# Designing a minibinder against an Hpt domain-containing protein

The target is an Hpt domain-containing protein from Desulfovibrionaceae.

Target sequence: MRIILPKLVCGCYAMTNGEKKMVEDLFDSGSFMQSLGGDAGLASELLEAYLEDSLVRAEELGRALDEGDAPAAAKAAHSLKGMSGVVRASRLVSMALEMEVASRDARLDQVRAMRPNLDETLHETLGLMLAFLQTLKQ

Starting binder: MLRRILKLLARALRKKDLKAFLKVINALAGSEEYKPIVKFAKKLYKIYVLNNGDDDDDDEEEEEEEEE

Predicted starting complex, target first:
Amino acid sequence: MRIILPKLVCGCYAMTNGEKKMVEDLFDSGSFMQSLGGDAGLASELLEAYLEDSLVRAEELGRALDEGDAPAAAKAAHSLKGMSGVVRASRLVSMALEMEVASRDARLDQVRAMRPNLDETLHETLGLMLAFLQTLKQ
Amino acid sequence: MLRRILKLLARALRKKDLKAFLKVINALAGSEEYKPIVKFAKKLYKIYVLNNGDDDDDDEEEEEEEEE
């Protein structure tokens, strides 16, 4: 399914540059593959590790926020930021950085307010990565 | 994820697969947090290449790219 041109698929309407950039902010598969020289095997291994570990770090972040544990929240956000950079998921890098900084300052209400957006963005990014993984296995 | 990255780097060194080693390092360069790991891995690579270049380079595939 194309990204989001459903009612104009047969028309001559094309995605705007802004729409293409929004998807690349979630997961820039081109930049990721370029960093690996096009190596599909390494890309698959790294994406599979990201799919599993990003969810674990997001759960750790949520648990730290439920317990009011600012150092643990900062640590989980820091880890999510680092791994998201490896796979070129730049929106998650930016969100995790903001959450890390706020956690270090013990501004946990701010971090809690960001949780729904983080979870939504993470699941969108993981969906793009799962779709991309299918293209590597063909 | 860090655990998988370290396994990939170790595997590339065991197989003397310089291209795979550098590809993983290039992916890591997208992360500011992993810069110390990148620096350490590059030092290990130089030591490993230098030691293997002193040996009779043998039987393994060399997948070398000397910068002469």
């Amino acid at each position: 399914m194309r990204i989001i041109l459903p009612k104009l698929v047969c028309g001559c309407y094309a995605m705007t540059n802004g729409e293409k950039k929004m998807v690349e902010d979630l997961f820039d598969s081109g930049s990721f593959m370029q960093s690996l020289g096009g190596d599909a095997g390494l890309a698959s291994e790294l994406l599979e590790a990201y799919l599993e570990d990003s969810l674990v770090r997001a759960e750790e972040l949520g648990r730290a926020l439920d317990e009011g544990d600012a150092p643990a929240a900062a640590k989980a956000a820091h880890s999510l930021k680092g791994m998201s950079g490896v796979v070129r998921a730049s929106r998650l890098v930016s969100m995790a950085l903001e959450m890390e900084v706020a956690s270090r300052d013990a501004r946990l209400d701010q971090v809690r307010a960001m949780r729904p957006n983080l979870d939504e963005t993470l699941h969108e990014t993981l969906g793009l990565m799962l779709a991309f993984l299918q293209t590597l296995k063909q | 994820m860090l655990r998988r990255i370290l396994k990939l780097l170790a595997r590339a060194l065991r197989k003397k697969d310089l291209k795979a080693f550098l590809k993983v390092i290039n992916a890591l360069a997208g992360s500011e947090e992993y810069k110390p790991i990148v620096k350490f891995a590059k030092k290990l690579y130089k030591i490993y290449v230098l030691n293997n270049g002193d040996d009779d380079d043998d039987d393994e595939e060399e997948e070398e790219e000397e910068e002469e």

All structures and binding outcomes here come from computed predictions, not measurements.

## Round 1

With the starting design as the baseline, what does K7E/K23G/D57E do? Binder Lys23 rests against target Leu36, Asp39 and Leu42, forming a salt bridge with Asp39. Binder Lys7 and Asp57 make no lasting contact.

Result: Predicted binding is about the same, and the baseline stays. Gly23 only grazes target Ser35 and Leu36. The lost salt bridge may be worth little, as is common for pairs exposed to water.

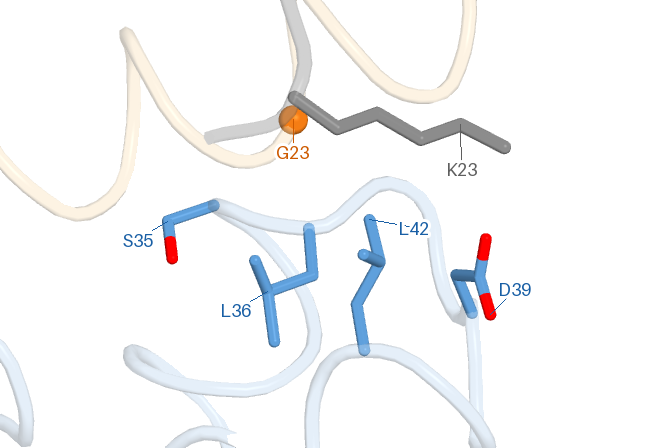
K23G near target Ser35, Leu36, Asp39 and Leu42, with the old side chain gray, the new one orange and target residues blue. In every panel, a dashed line is a polar contact in that particular model; the text goes by what most predictions agree on, which may be fewer bonds.

## Round 2

How does M1I/I5L/E33V fare? Binder Met1 nestles among target Leu46, Ala49, Tyr50, Asp53, Met83 and Val86, and Ile5 brushes Leu46 and Val86. Binder Glu33 lies against target His78, Lys81 and Gly82, pairing with Lys81 despite the nearby negative charge of Glu100.

Result: Predicted binding is much weaker. Leu5 packs more closely, but Ile1 no longer packs against Tyr50 or Asp53, and Val33 cannot form a salt bridge. Binder Arg11 also loses its bridge to target Glu45, and Leu8 loses contact with Glu45 and Leu46, suggesting that the first helix shifts.

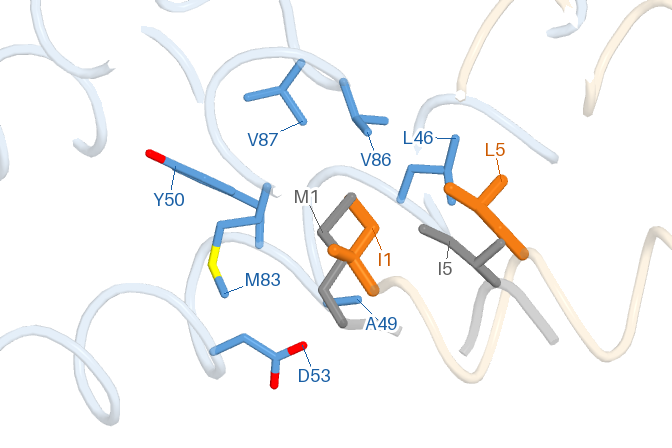
M1I and I5L with target Leu46, Ala49, Tyr50, Asp53, Met83 and Val86.

## Round 3

What about L8F/G30D/E33L? Binder Leu8 sits on target Leu42, Glu45 and Leu46, Gly30 skims Gly85, Val86 and Arg88, and Glu33 pairs with Lys81.

Result: The set is predicted to weaken binding sharply, and no reliable pose emerges, so any explanation is tentative. Leu33 gives up the charge pair, while phenylalanine and aspartate may crowd their sites.

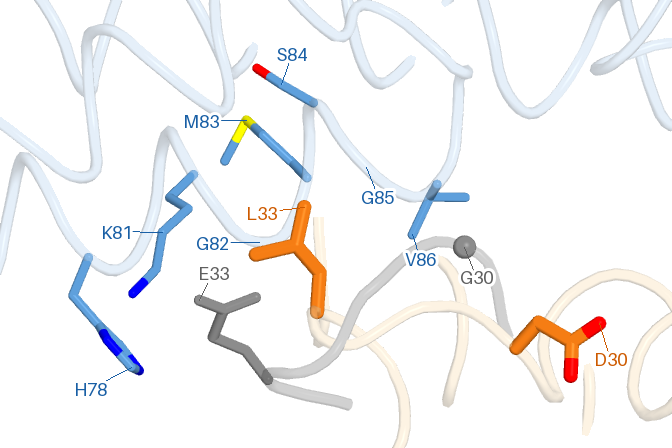
E33L and G30D near target His78, Lys81, Gly82, Gly85 and Val86.

## Round 4

What follows from M1T/K23E/E33K? Binder Met1 occupies the largely nonpolar patch around target Leu46 and Met83, while Lys23 and Glu33 pair with target Asp39 and Lys81.

Result: Predicted binding is far weaker, with the binder's placement uncertain. Both charge reversals could turn attraction into repulsion, and threonine probably covers less of the patch than methionine.

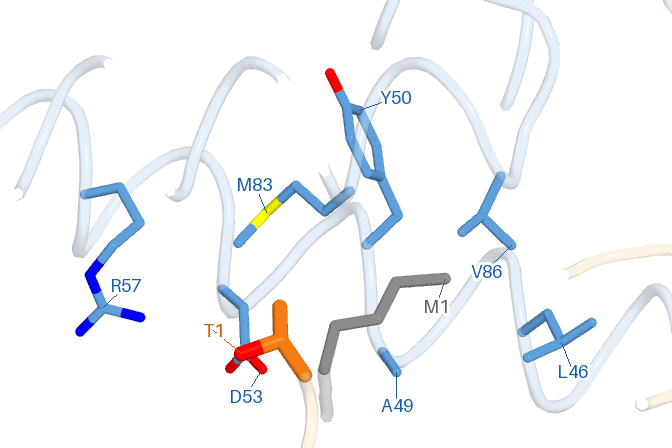
M1T beside target Leu46, Ala49, Tyr50, Asp53 and Met83.

## Round 5

How does L8A/N26Y/S31A compare? Binder Leu8 covers target Leu42 and Leu46. Binder Asn26 touches target Ser35 and makes a backbone hydrogen bond with Arg88, while Ser31, in a loop, lies by Gly82 and Gly85 and hydrogen-bonds to the Gly82 backbone.

Result: Predicted binding is much weaker, and the model cannot settle on a pose. Ala8 may leave the two leucines uncovered, or Tyr26 may be too bulky. Ala31 also removes a hydroxyl, but the effects cannot be separated.

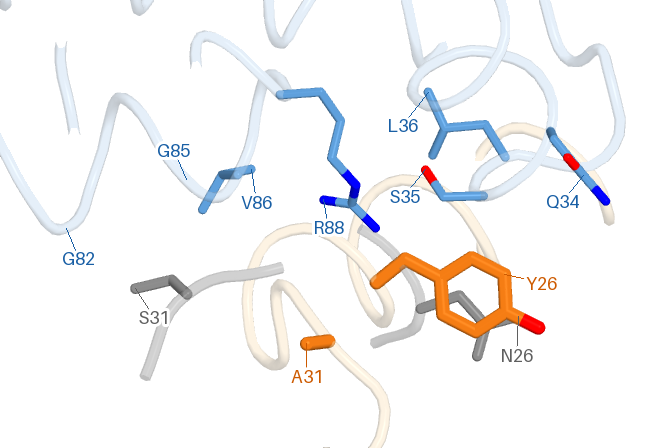
S31A and N26Y near target Ser35, Leu36, Gly82, Gly85 and Arg88.

## Round 6

What happens with R11M/V24S/S31Q? Binder Arg11 forms a salt bridge with target Glu45, Val24 leans on Leu42, and Ser31 bonds to Gly82.

Result: These changes are predicted to weaken binding greatly, leaving no dependable complex. They remove a charge partner and a nonpolar contact, and glutamine may be too long to sit against the target's glycines.

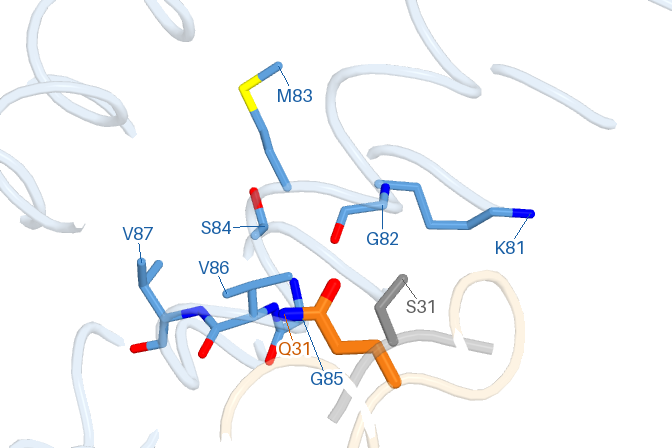
S31Q beside target Lys81, Gly82, Gly85 and Val86.

## Round 7

What does R4K/L28A/N51E bring? Binder Arg4 rests on target Ala49, Leu28 just reaches Val86, and Asn51 has no steady partner.

Result: Predicted binding is stronger, and this becomes the baseline. Lys4 keeps the Ala49 contact and adds a salt bridge to target Glu45. Ala28 still grazes Val86, and Glu51 stays free. Binder Ile5 now packs against Val86, while Met1 stops packing against Asp53 and Leu8 against Glu45. The new bridge is a plausible cause, though it is not tested alone.

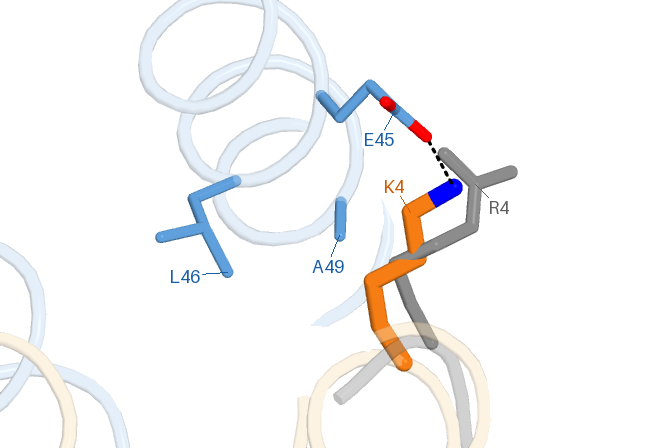
R4K with target Glu45, Leu46 and Ala49.

## Round 8

How does the second helix respond to N26Q/A27L/G30Y? Binder Asn26 and Ala27 touch target Ser35 and Leu36 respectively, and both make backbone hydrogen bonds with Arg88. Binder Gly30 passes close to target Gly85, Val86 and Arg88.

Result: Predicted binding is far weaker, with no trustworthy pose. All three side chains grow, which may push the helix too far out to bond with Arg88.

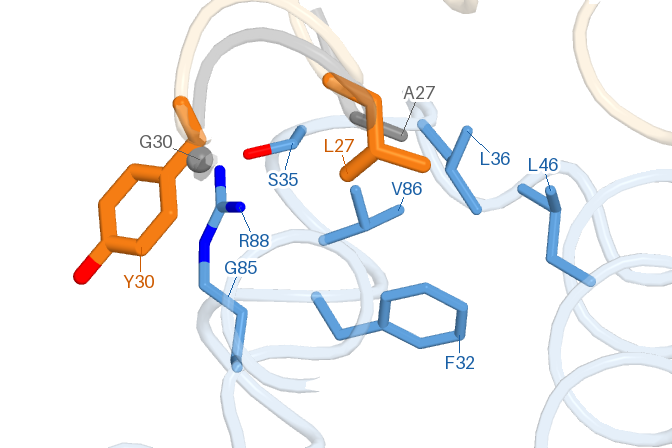
A27L and G30Y near target Ser35, Leu36, Gly85, Val86 and Arg88.

## Round 9

What is the effect of M1F/A27K/S31R? Binder Met1 lies among target Leu46, Tyr50 and Met83, Ala27 meets Leu36 and Arg88, and Ser31 meets Gly82 and Gly85.

Result: The combination is predicted to weaken binding severely, and the docking is unresolved. Two long, positive side chains replace small ones near target Arg88, risking crowding and repulsion. A rigid ring may also fit less well than flexible methionine.

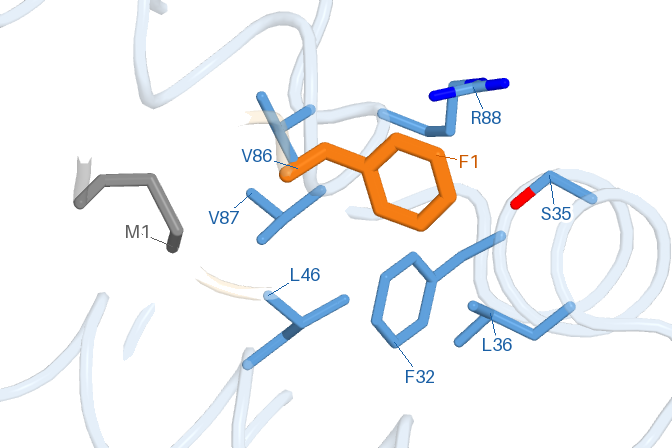
M1F shown with target Leu46, Val86 and Val87.

## Round 10

Where does K4W/I5L/E33R lead? Binder Lys4 pairs with target Glu45 and touches Ala49, Ile5 contacts Val86, and Glu33 pairs with Lys81.

Result: Predicted binding is much weaker, and no convincing pose appears. Neither salt bridge can form, and Arg33 would face the like charge of Lys81. These losses seem likelier causes than the modest swap to Leu5.

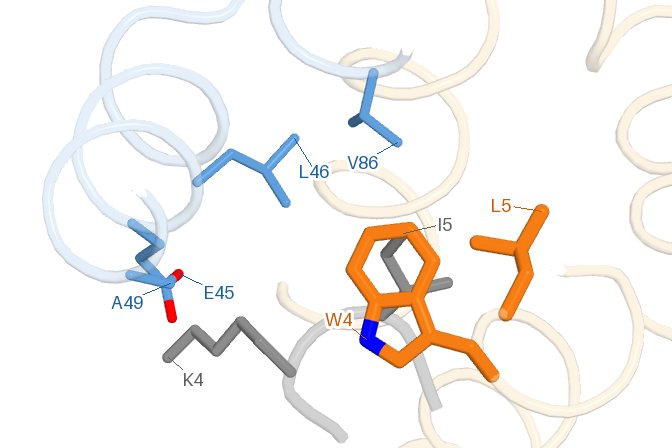
K4W and I5L near target Glu45, Leu46, Ala49 and Val86.

## Round 11

And K4F/I5K/E33L? Binder Lys4 and Glu33 supply the bridges to target Glu45 and Lys81, while Ile5 sits against Val86.

Result: The trio is predicted to weaken binding substantially, with the arrangement left in doubt. Nonpolar side chains would face charged partners, and Lys5 would bring charge to a nonpolar surface, all probably poor matches.

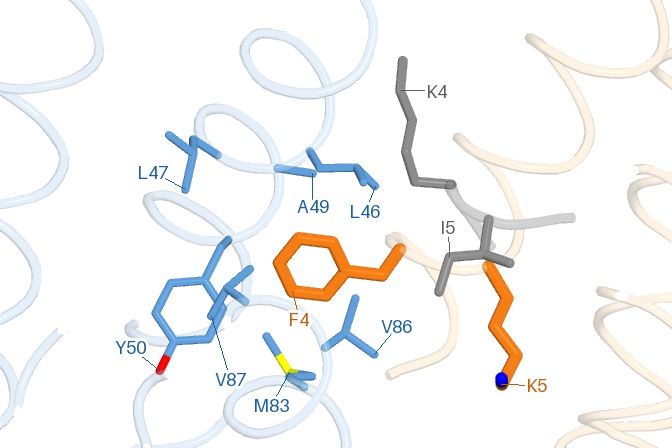
K4F and I5K with target Leu46, Ala49, Tyr50, Met83 and Val86.

## Round 12

What comes of N26K/A27Q/E33R? Binder Asn26 and Ala27 lie along target Ser35, Leu36 and Arg88, and Glu33 sits between the charges of Lys81 and Glu100.

Result: Predicted binding is far weaker, and the binder finds no clear position. Arg33 might suit Glu100, but it sacrifices the Lys81 pairing. Lys26 may repel Arg88, and Gln27 may lack room.

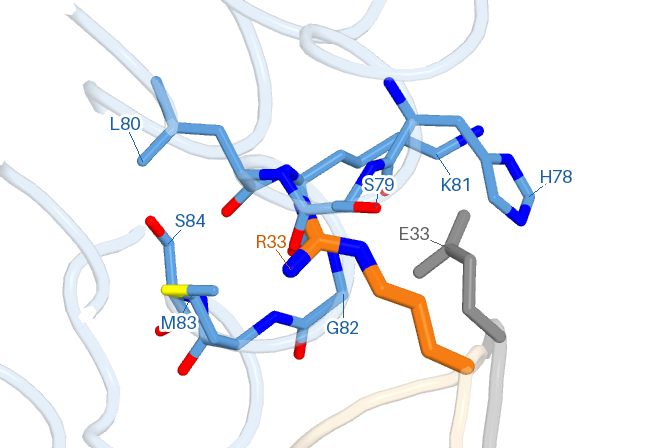
E33R beside target His78, Lys81 and Gly82.

## Round 13

How does R14E/K23G/S31A turn out? Binder Arg14 has no lasting contact. Binder Lys23 pairs with target Asp39 and touches Leu36 and Leu42, and Ser31 hydrogen-bonds to Gly82.

Result: The set is predicted to strengthen binding and becomes the baseline. Glu14 stays free, Gly23 grazes target Ser35 and Leu36, and Ala31 packs against Gly82 without the hydrogen bond. Binder Tyr34 loses its Gly82 contact. These losses do not explain the gain, but they suggest that the Asp39 bridge and the serine hydroxyl are dispensable, and that round 5's drop owed more to its other changes.

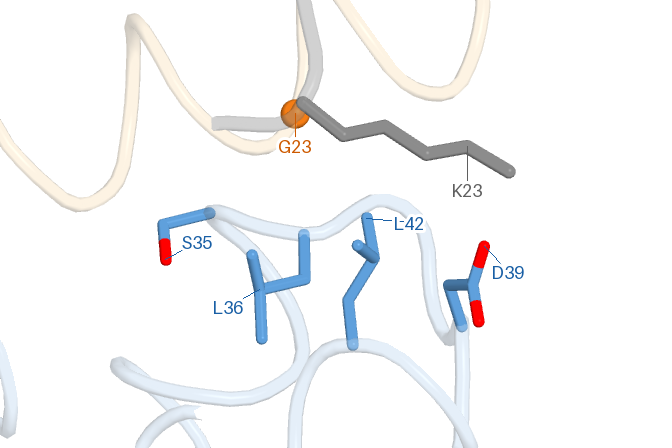
K23G with target Ser35, Leu36, Asp39 and Leu42.

## Round 14

What does M1G/V24I/A28Y do? Binder Met1 covers the patch around target Leu46 and Met83, Val24 touches Leu42, and Ala28 lightly contacts Val86.

Result: Predicted binding is much weaker, without a credible pose. Glycine removes the side chain with the broadest target contact, a likely cost. Ile24 and Tyr28 add bulk that may also interfere.

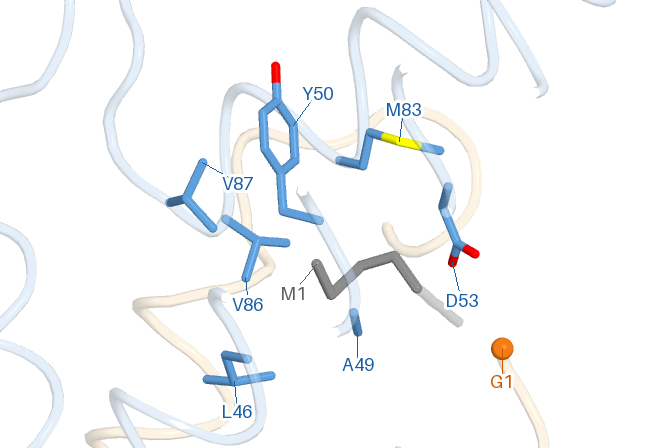
M1G near target Leu46, Ala49, Tyr50, Met83 and Val86.

## Round 15

What about A27S/E33G/Y34P? Binder Ala27 rests on target Leu36. In the loop, binder Glu33 pairs with target Lys81, and Tyr34 leans on Val86.

Result: This is predicted to weaken binding heavily, and the pose is undetermined. Glycine and proline remove a charge pair and an aromatic contact and may reshape the loop. Serine is small, but its polarity may suit Leu36 poorly.

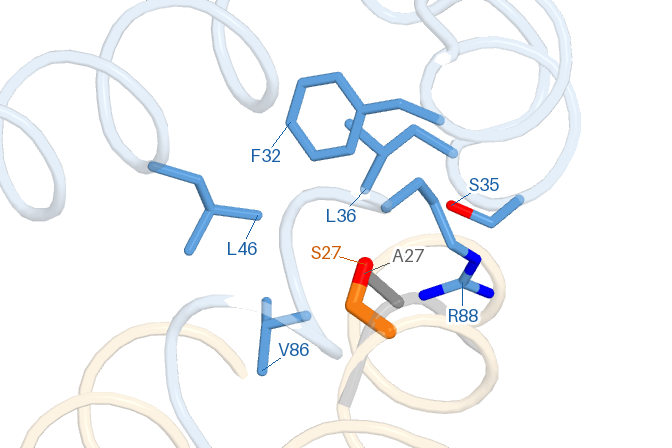
A27S beside target Ser35, Leu36 and Arg88.

## Round 16

How does L8I/G30E/A31N perform? Binder Leu8 lies on target Leu42 and Leu46, Gly30 skirts Gly85, Val86 and Arg88, and Ala31 meets Gly82.

Result: Predicted binding is far weaker, and the modelled placement is unreliable. Larger polar residues at 30 and 31 may block a close approach, even though Glu30 could attract Arg88. Isoleucine's different branching might also matter.

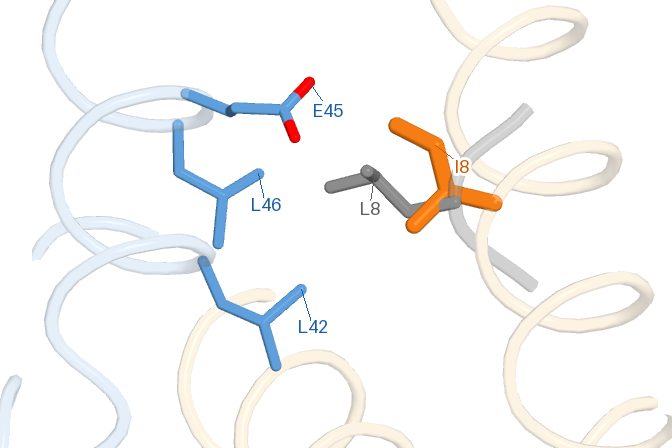
L8I with target Leu42, Glu45 and Leu46.

## Round 17

What happens with K43R/N52H/E67N? Binder Lys43 and Asn52 lie in the third helix and Glu67 in the acidic tail, and none touches the target consistently.

Result: Predicted binding is stronger, making this the baseline. The new residues make no steady contacts either, so the interface offers no explanation. An indirect effect on the binder's fold is possible.

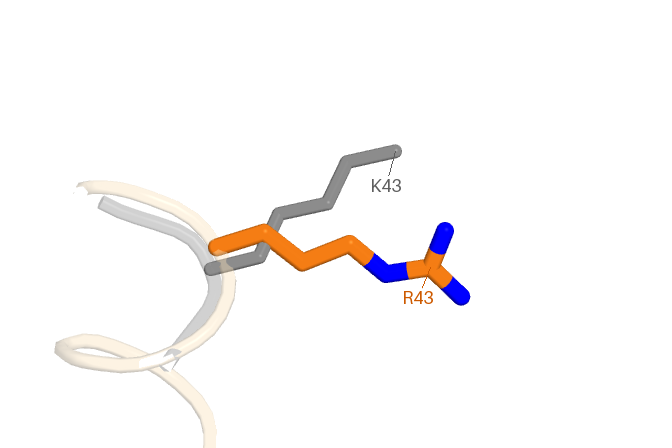
K43R, with no target residue near enough to draw.

## Round 18

What does L22R/I47A/E60A do? Binder Leu22 in the second helix, Ile47 in the third and Glu60 in the tail all lack regular target contact.

Result: Predicted binding is essentially unchanged, so the baseline stands. The replacements also stay off the interface, which probably explains the tolerance.

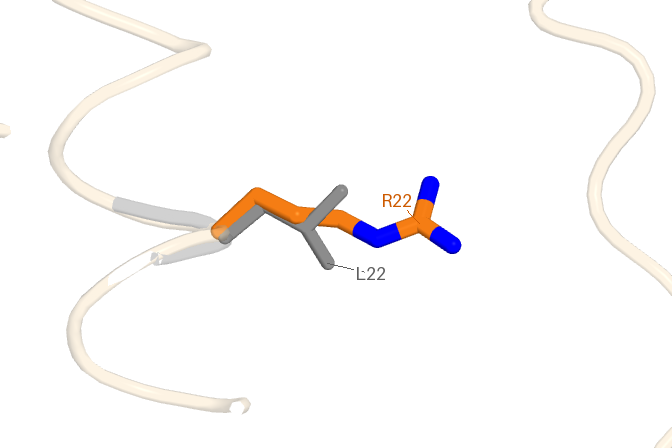
L22R, with no target residue within drawing range.

## Round 19

How does A20Q/A27E/A31L fare? Binder Ala20 brushes target Leu42, Ala27 meets Leu36 and Arg88, and Ala31 sits on Gly82.

Result: The changes are predicted to weaken binding greatly, and no firm pose remains. Each enlarges an alanine facing the target, so crowding is plausible. Glu27 would also put charge against Leu36.

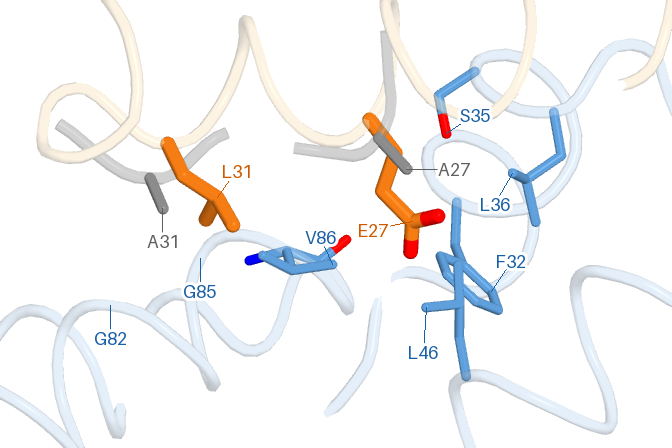
A27E and A31L near target Ser35, Leu36, Gly82, Gly85 and Val86.

## What the predictions favor

The best design comes from round 17 and carries R4K/L28A/N51E, R14E/K23G/S31A and K43R/N52H/E67N. Its modelled interface is confident, and its predicted binding is much stronger than the starting design's.

Final binder: MLRKILKLLARALEKKDLKAFLGVINAAAGAEEYKPIVKFAKRLYKIYVLEHGDDDDDDEEEEEEENE

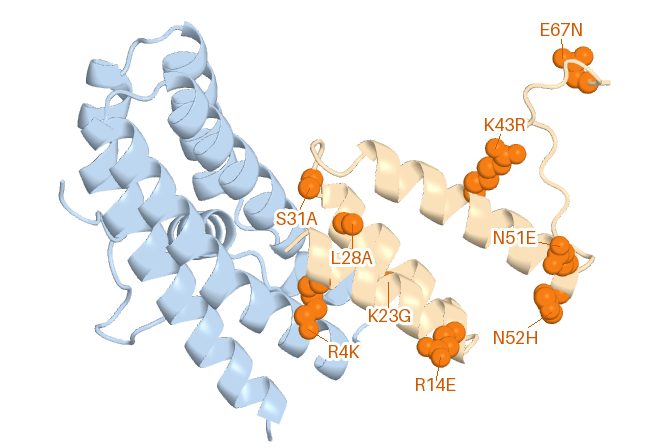
The final complex, with the target pale blue, the binder pale orange and side chains that differ from the start as orange spheres.

Because changes always come in groups, preferences at individual positions are inferences. The predictions favor nonpolar cover for the target's Leu42, Leu46, Tyr50, Met83 and Val86, supplied by binder Met1, Ile5, Leu8, Val24 and Tyr34. Every variant replacing Met1 or Leu8, even with another nonpolar residue, has much weaker predicted binding.

They also favor complementary charges: binder Lys4 and Arg11 for target Glu45, and binder Glu33 for target Lys81. No variant lacking Glu33 holds up, whereas the bridge to target Asp39 appears optional.

Close approaches seem to need small residues: binder Ala27 against target Leu36, Gly30 near Gly85, and alanine or serine at 31 against Gly82. Keeping binder Asn26 and Ala27 preserves the modelled backbone hydrogen bonds with target Arg88. The predictions argue against adding bulk along this stretch, removing the charge partners of Glu45 or Lys81, and placing charge on the nonpolar surface. Positions away from the interface leave more room for variation.